Side-chain choices for an antibody Fv against a clostridial L7Ae-like protein

This site on the 50S ribosomal protein L7Ae-like protein from Clostridia posed a problem of mixed chemistry. Lysines and acidic residues sat among aliphatic side chains and exposed backbone, so a binder had to cover greasy surface while compensating the polar groups it shielded from water. All structures and binding outcomes here were computed, and none was measured.

Target sequence: MLDELKNGRKTVGIKQSLKAVEAGTARLLFIAKDADEKVVGNLKVLAQNSSIEIVYVDTMKQLGKACGIEVGASAACLLK

Starting Fv: VH: EVTLKESGPALVKPTQTLTLTCTFSGFSISKNGLIAGWIRQPPGKALEWLANIEYNDEKYYNPSLKNRLTISKDTSKNQVVLTMTNMDPVDTATYYCARTLEIGLDVWGQGTMVTVSS VL: DIQMTQSPSSLSASVGDRVTITCLASEDVLNLFAWYQQKPGKAPKLLIYAANKLESGVPSRFSGSGSGTDYTLTISSLQPEDFATYYCQQEVSSPETFGGGTKVEIK

The two are predicted to dock like this:
């Protein structure tokens, strides 16, 4: 699942991921376990209400690296 | 160190099209996670968000201006470009480019003043 | 569109004062929210992101609080360099609207 983020259709970061969940274009939501709950909490609730599977990644650094960015990411989506 | 610099005309006549360029230094606009945007500020007035372009070429526009705005990337020049059609004196403002990698516009250009007058 | 109502529009304060600026959003902005400082003739500078996270290099006298629709910027002990205009911004939906600004002036 995490390796699909390298070359798959995706969003990176909380803002893009929120938009994808709201628009119904998100297939799978990744959230870093060390992300600040105030940043990701509402995104989790929205995804659960939309029946989108959430996959937890140990760190923001790992999620960022999986997405191909030099900084950590708190969230990312694979798109439908 | 990441820096942004706006460039474009200082004076534009009514009805003309404005093209502004934001040049990134120290950061590739092709990197995943980038969100680049344009913000303007009329003299003595508040900041107004205009448009964003994201690393995957998704584009978002202020709906009050969306028929007039086009945002794009020129990756060969490491530039983000804003085009605004049918300029009017009320569009006189300082135009800023800025970027974020997640939340908050952490890098801004110095701004470029655009005056629209006959 | 999400409207951002910032108050007060201006205030006068002395060095050492505690200053509080509020921003009310017309809808829940999910803490996708930032505060900026702008001095005359300069670009805005990010102070606080994600409602309460201090940007690198920003003095610890600045803090952000709030959630949902109600957000606050606090300067615990105002310094001479803090006389500026402050803006809030929501980043949850387009247009990513700014508040009207709060001008902090020396008394």
């Amino acid at each position: 699942m995490l390796d699909e983020l390298k070359n798959g259709r995706k969003t990176v970061g909380i803002k893009q991921s929120l938009k994808a969940v709201e628009a119904g274009t998100a297939r799978l939501l990744f959230i870093a376990k060390d992300a600040d709950e105030k940043v990701v909490g509402n995104l989790k609730v929205l995804a659960q209400n939309s029946s989108i599977e959430i996959v937890y990644v140990d760190t923001m650094k790992q999620l960022g690296k999986a997405c191909g960015i030099e900084v950590g990411a708190s969230a990312a989506c694979l798109l439908k | 160190e990441v820096t942004l610099k706006e460039s474009g005309p200082a004076l534009v006549k009514p009805t003309q099209t404005l093209t502004l360029t934001c040049t990134f230094s120290g950061f590739s606009i092709s990197k995943n996670g980038l969100i680049a945007g344009w913000i303007r500020q009329p003299p003595g007035k508040a900041l107004e968000w205009l448009a964003n372009i994201e690393y995957n070429d998704e584009k978002y526009y202020n709906p009050s201006l969306k028929n007039r705005l086009t945002i794009s990337k020129d990756t060969s020049k490491n530039q983000v470009v804003l085009t605004m059609t049918n300029m009017d004196p009320v569009d006189t403002a300082t135009y800023y480019c800025a970027r974020t990698l997640e939340i908050g516009l952490d890098v801004w250009g110095q701004g470029t003043m655009v005056t629209v007058s006959s | 569109d999400i409207q951002m109502t910032q108050s007060p529009s201006s205030l006068s304060a002395s060095v050492g004062d505690r200053v509080t600026i509020t921003c009310l959003a017309s809808e829940d902005v999910l803490n996708l929210f930032a505060w900026y400082q702008q001095k005359p003739g300069k670009a805005p500078k990010l102070l606080i992101y994600a409602a309460n996270k201090l940007e690198s290099g920003v003095p610890s006298r600045f803090s952000g609080s709030g959630s949902g629709t109600d957000y606050t910027l606090t300067i615990s002990s105002l310094q001479p360099e803090d006389f500026a205009t402050y803006y809030c911004q929501q980043e949850v939906s387009s247009p990513e609207t700014f508040g009207g600004g709060t001008k902090v002036e020396i008394k």

HC and LC mark the binder's heavy and light chain residues, numbered sequentially along each chain rather than by an antibody scheme. Each trial was made on the best design so far, called the template, and compared with it.

Trial 1 was HC N32->G in CDR-H1, where the asparagine rested against target K10 and hydrogen bonded to the backbone of target C67. Predicted binding improved, and this became the template. The glycine only grazed target I69, but HC E102 settled against target S74, and LC N31 and LC N52 against target K38, while LC L32 left target I14. Removing the side chain may have let the Fv seat better overall.

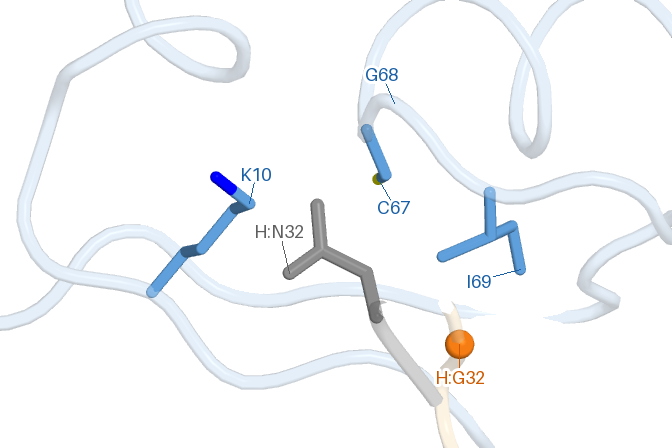
HC N32->G beside target K10, C67 and I69, with the old side chain gray, the new residue orange and the target blue. Dashes in these pictures mark polar contacts in a single prediction; the text goes by what most predictions agree on, which may be fewer bonds.

Trial 2 was HC K31->T, replacing a CDR-H1 lysine that brushed target loop residues G68, I69 and E70. The variant's modelled affinity was lower than the template's. Threonine made only faint contact with target V71. LC L32 reached target L18, but packing against target K19, K38 and S74 was lost, which probably outweighed that gain.

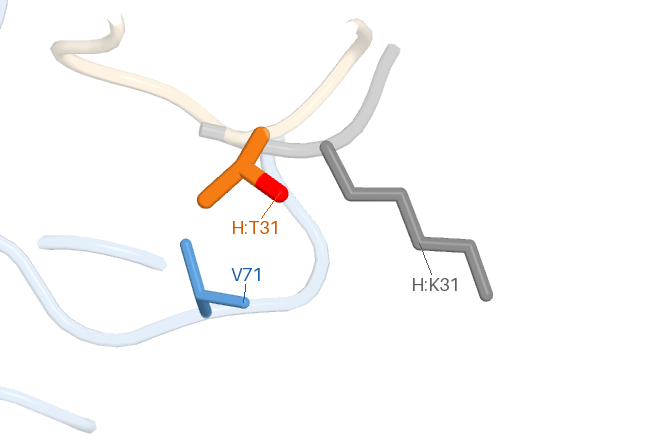
HC K31->T near target V71, with the old binder laid onto the new pose.

Trial 3 combined HC K31->L and HC I35->L in CDR-H1. The lysine skimmed the same target loop, and the isoleucine lay against helical target residues K15 and Q16. The pair appeared highly detrimental to predicted binding. No reliable pose emerged, so contacts could not explain the result or separate the two mutations.

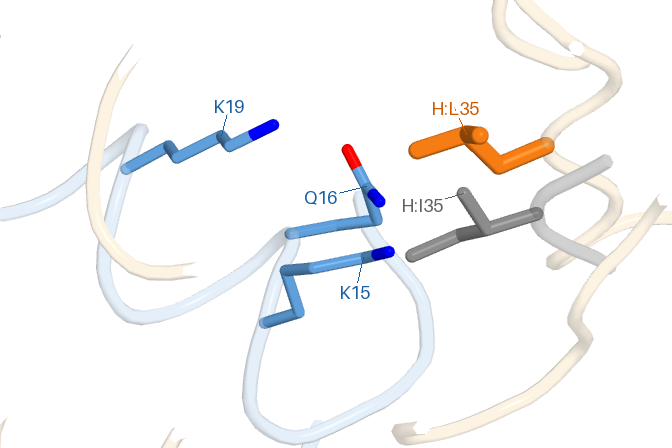
HC I35->L with target K15, Q16 and K19.

Trial 4 introduced two acids, HC N56->E in CDR-H2 and LC L30->D in CDR-L1. The asparagine hardly reached target K10, whereas the leucine packed against target L18 and N42 and hydrogen bonded to the latter through its backbone. All told, the variant was predicted to bind more weakly. The glutamate formed no salt bridge with target K10, the aspartate only grazed target N42, and packing at target S74 and K38 fell away elsewhere. Losing hydrophobic cover for target L18 plausibly contributed.

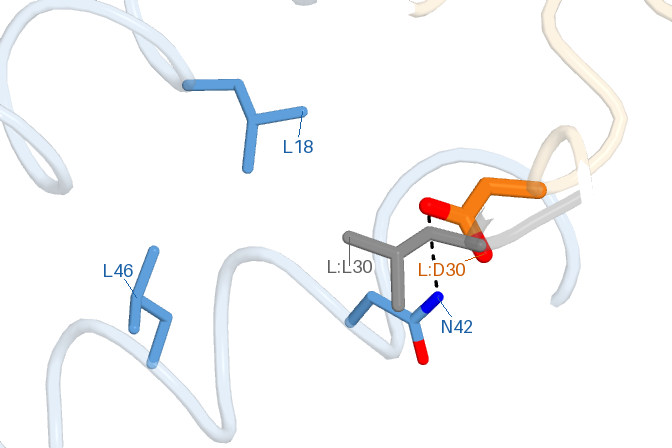
LC L30->D with target L18, N42 and L46.

Trial 5 was HC E54->K in CDR-H2. The glutamate lay against target Q16 and formed a salt bridge with target K19. Predicted binding deteriorated sharply, and the Fv could no longer be placed with confidence. The likely cause was the charge reversal, which would have set one lysine against another.

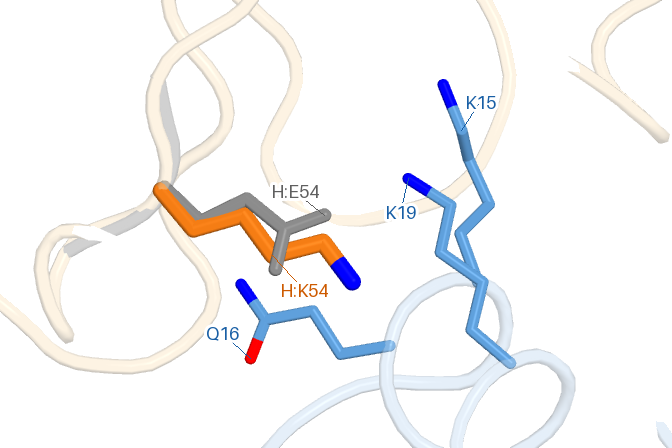
HC E54->K with target K15, Q16 and K19, the variant laid onto the earlier design's pose.

Trial 6 paired LC L30->Y with LC E96->R in CDR-L3. The leucine covered target L18 and N42, and the glutamate paired with target K15. Computed affinity fell far below the template's, with no dependable pose. Repulsion between arginine and target K15 was a reasonable suspect, although the tyrosine could also have contributed.

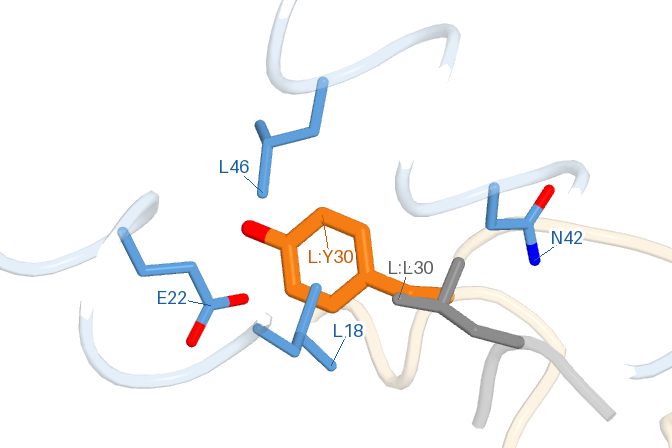
LC L30->Y with target L18, E22, N42 and L46.

Trial 7 made HC G33->D in CDR-H1 and HC Y60->D in CDR-H2. The glycine lightly touched target V12, Q16 and I69, and the tyrosine leaned on target K19. These mutations appeared detrimental to modelled binding. In a shifted pose, HC D33 hydrogen bonded to target S74, while HC D60 found no steady partner. The HC E54 salt bridge disappeared, as did packing by HC E102 and LC L30, probably too much for the new bond to repay.

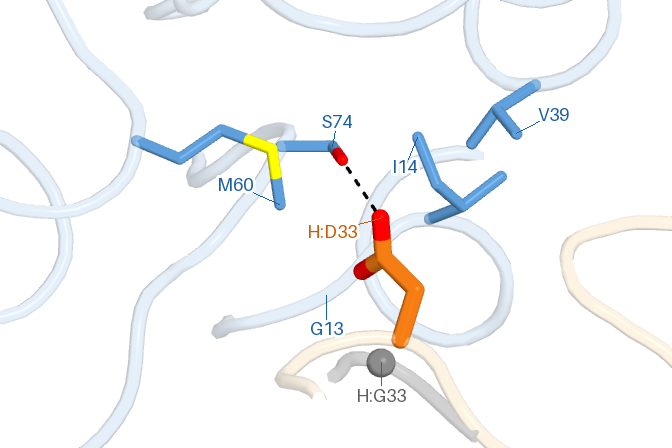
HC G33->D near target I14, V39 and S74, with the old binder laid onto the new pose.

Trial 8 combined HC G33->W with HC I103->M in CDR-H3. The glycine sat near target V12, Q16 and I69, and the isoleucine against target I14. Overall, the variant was expected to bind more weakly. Tryptophan packed against target V12 and I69, and methionine against target I14 and V39, but HC Y60 lost its packing with target K19. The added bulk may have disturbed the fit, though the contacts gave no clear explanation.

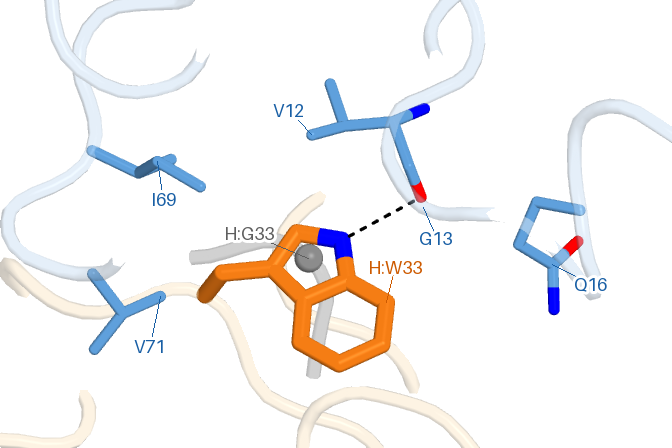
HC G33->W with target V12, Q16, I69 and V71.

Trial 9 made LC N31->E in CDR-L1 and LC E91->D in CDR-L3. The asparagine rested on target K38, and the glutamate lay along target K15 in a salt bridge. Predicted binding deteriorated greatly, leaving no trustworthy pose. Aspartate keeps the charge but is one methylene shorter, so reach may have mattered, although its effect was not isolated.

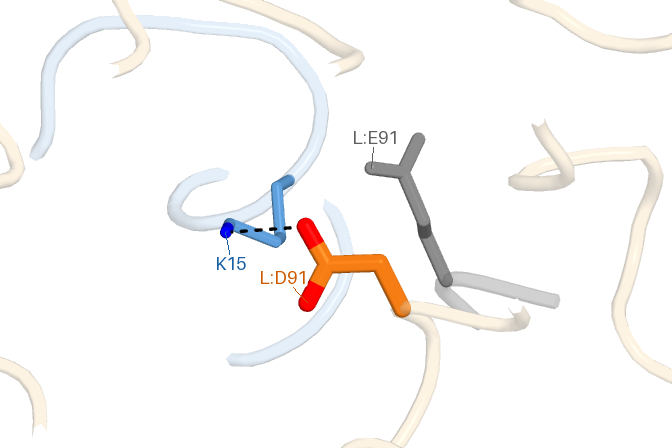
LC E91->D with target K15.

Trial 10 made LC K53->V in CDR-L2 and LC V92->R in CDR-L3. The lysine formed a salt bridge with target D36, and the valine just reached target L18. Predicted affinity was far higher than the template's, and both mutations were carried forward. LC V53 packed against target K38 and LC R92 formed a salt bridge with target E22, although HC I103 and LC N31 lost packing. Either the new ion pair or the removal of a positive charge near target K38 could have helped.

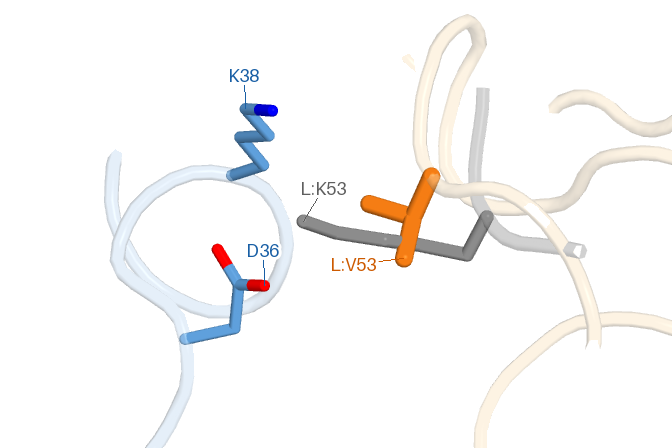
LC K53->V with target D36 and K38.

Trial 11 was LC V53->H, replacing the valine that lay against target K38. It appeared inconsequential for predicted binding, so the template kept valine. Histidine packed against target D36 and K38 and hydrogen bonded to the aspartate. That bond perhaps only repaid the cost of taking polar groups out of water.

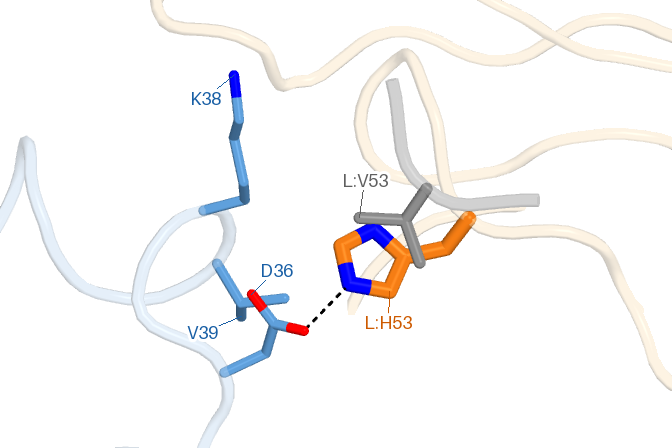
LC V53->H with target D36, K38 and V39.

Trial 12 was HC K31->F. In this template the lysine rested against target E70, and their backbones shared a hydrogen bond. All told, the variant was predicted to bind much more weakly. Phenylalanine packed against target E70 and V71, and HC I103 regained target I14, but the backbone bond was gone. A rigid ring may have fitted poorly against this loop despite the extra contact.

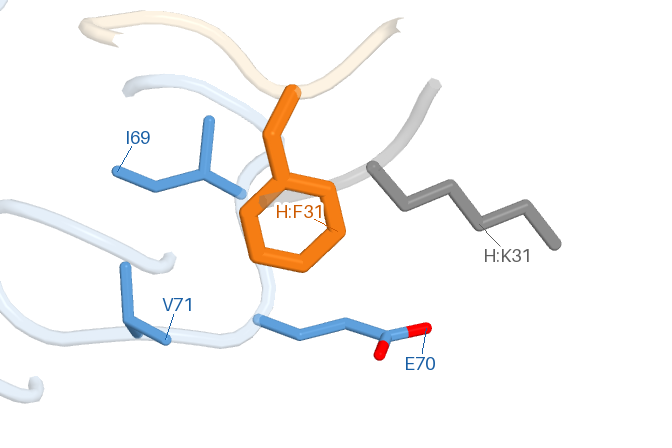
HC K31->F with target I69, E70 and V71.

Trial 13 combined HC K31->T with LC N52->G in CDR-L2. The lysine engaged target E70, and the asparagine leaned on target K38. Computed binding improved, and the pair entered the template. Threonine packed against target I69, while the glycine scarcely touched target K38. The HC G33 backbone also hydrogen bonded to target Q16, and HC I103 met target I14 and V39. Since the same threonine had fared worse in trial 2, either the glycine supplied the gain or the threonine's value depended on the light chain changes.

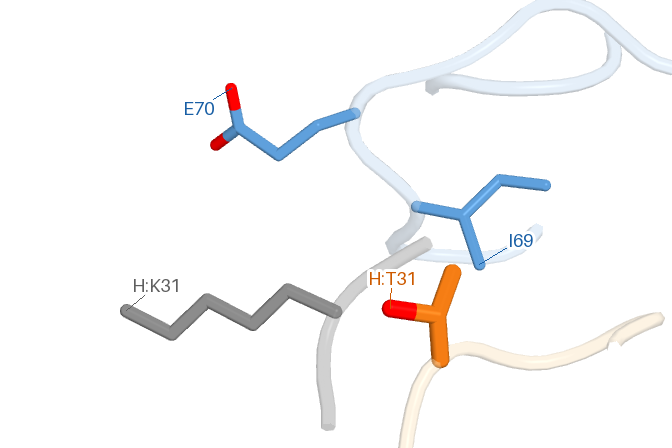
HC K31->T with target I69 and E70.

Trial 14 made HC T31->W and LC G52->Y. The threonine sat on target I69, and the glycine grazed target K38. Modelled affinity was far lower than the template's. Tryptophan contacted target I69 and E70, tyrosine met target K38, and HC F27 reached target V71. However, HC L101, HC I103 and LC L30 lost packing with target V71, V39 and N42, respectively. One or both rings probably propped the Fv away from those contacts.

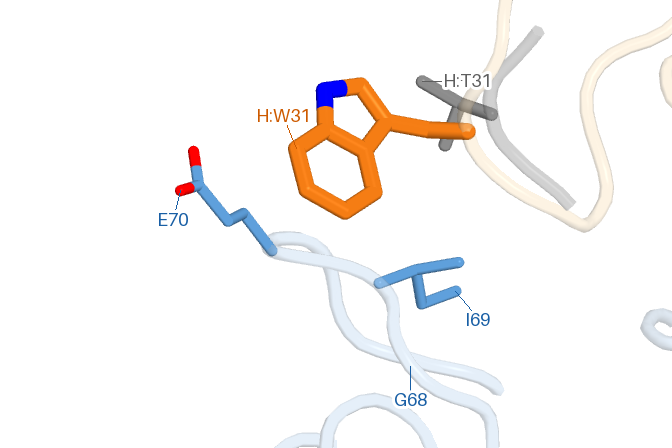
HC T31->W with target G68, I69 and E70.

Trial 15 paired LC L30->Y with LC E91->S. The leucine covered target L18 and N42, and the glutamate formed a salt bridge with target K15. The pair appeared detrimental to predicted binding. Tyrosine held on to target N42 but not target L18, and serine barely reached target K15. Either loss could have accounted for the decline.

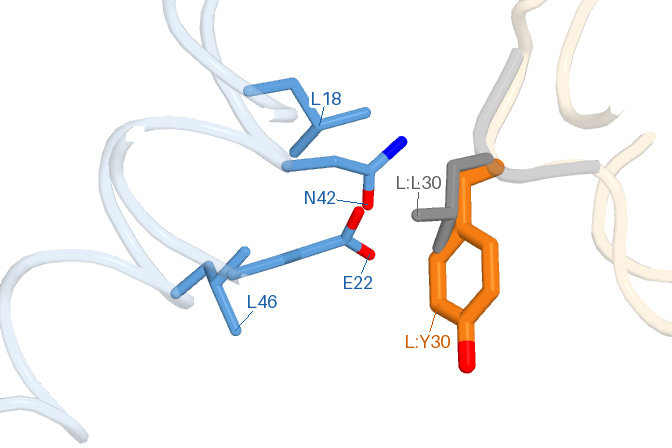
LC L30->Y beside target L18, E22, N42 and L46.

The best design overall came from trial 13 and was predicted to bind far better than the start. It carried HC K31->T, HC N32->G, LC N52->G, LC K53->V and LC V92->R.

Final Fv: VH: EVTLKESGPALVKPTQTLTLTCTFSGFSISTGGLIAGWIRQPPGKALEWLANIEYNDEKYYNPSLKNRLTISKDTSKNQVVLTMTNMDPVDTATYYCARTLEIGLDVWGQGTMVTVSS VL: DIQMTQSPSSLSASVGDRVTITCLASEDVLNLFAWYQQKPGKAPKLLIYAAGVLESGVPSRFSGSGSGTDYTLTISSLQPEDFATYYCQQERSSPETFGGGTKVEIK

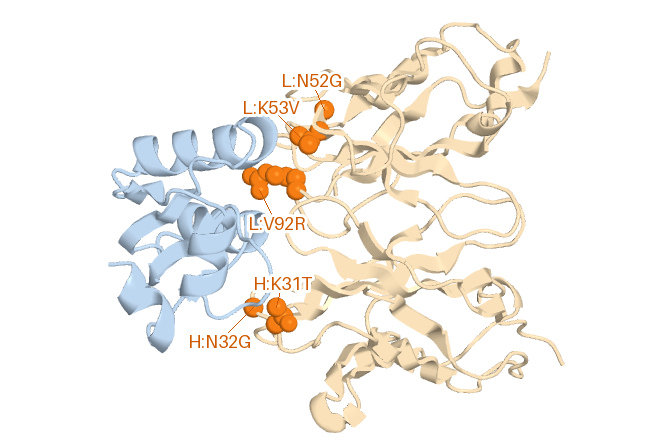
The whole final complex, with the target pale blue, the binder pale orange and side chains that differ from the start as orange spheres.

The predictions favored a binder that matched the charges on the target's helix: glutamates at LC 91 and LC 96 for target K15, glutamate at HC 54 and tyrosine at HC 60 for target K19, and arginine at LC 92 for target E22. Aliphatic side chains supplied much of the packing, with LC L30 on target L18, HC I35 on target K15 and Q16, HC L101 on target V71, and HC I103 on target I14 and V39. HC Y55 and HC E102, never varied, hydrogen bonded to the target backbone.

Around that core, the predictions favored glycine at HC 32 and HC 33, threonine at HC 31 together with glycine at LC 52, and valine or histidine at LC 53. They disfavored variants that reversed, shortened or removed the lysine-facing glutamates, replaced LC L30, or put large rings at HC 31, HC 33 or LC 52, although much of that evidence came from paired mutations.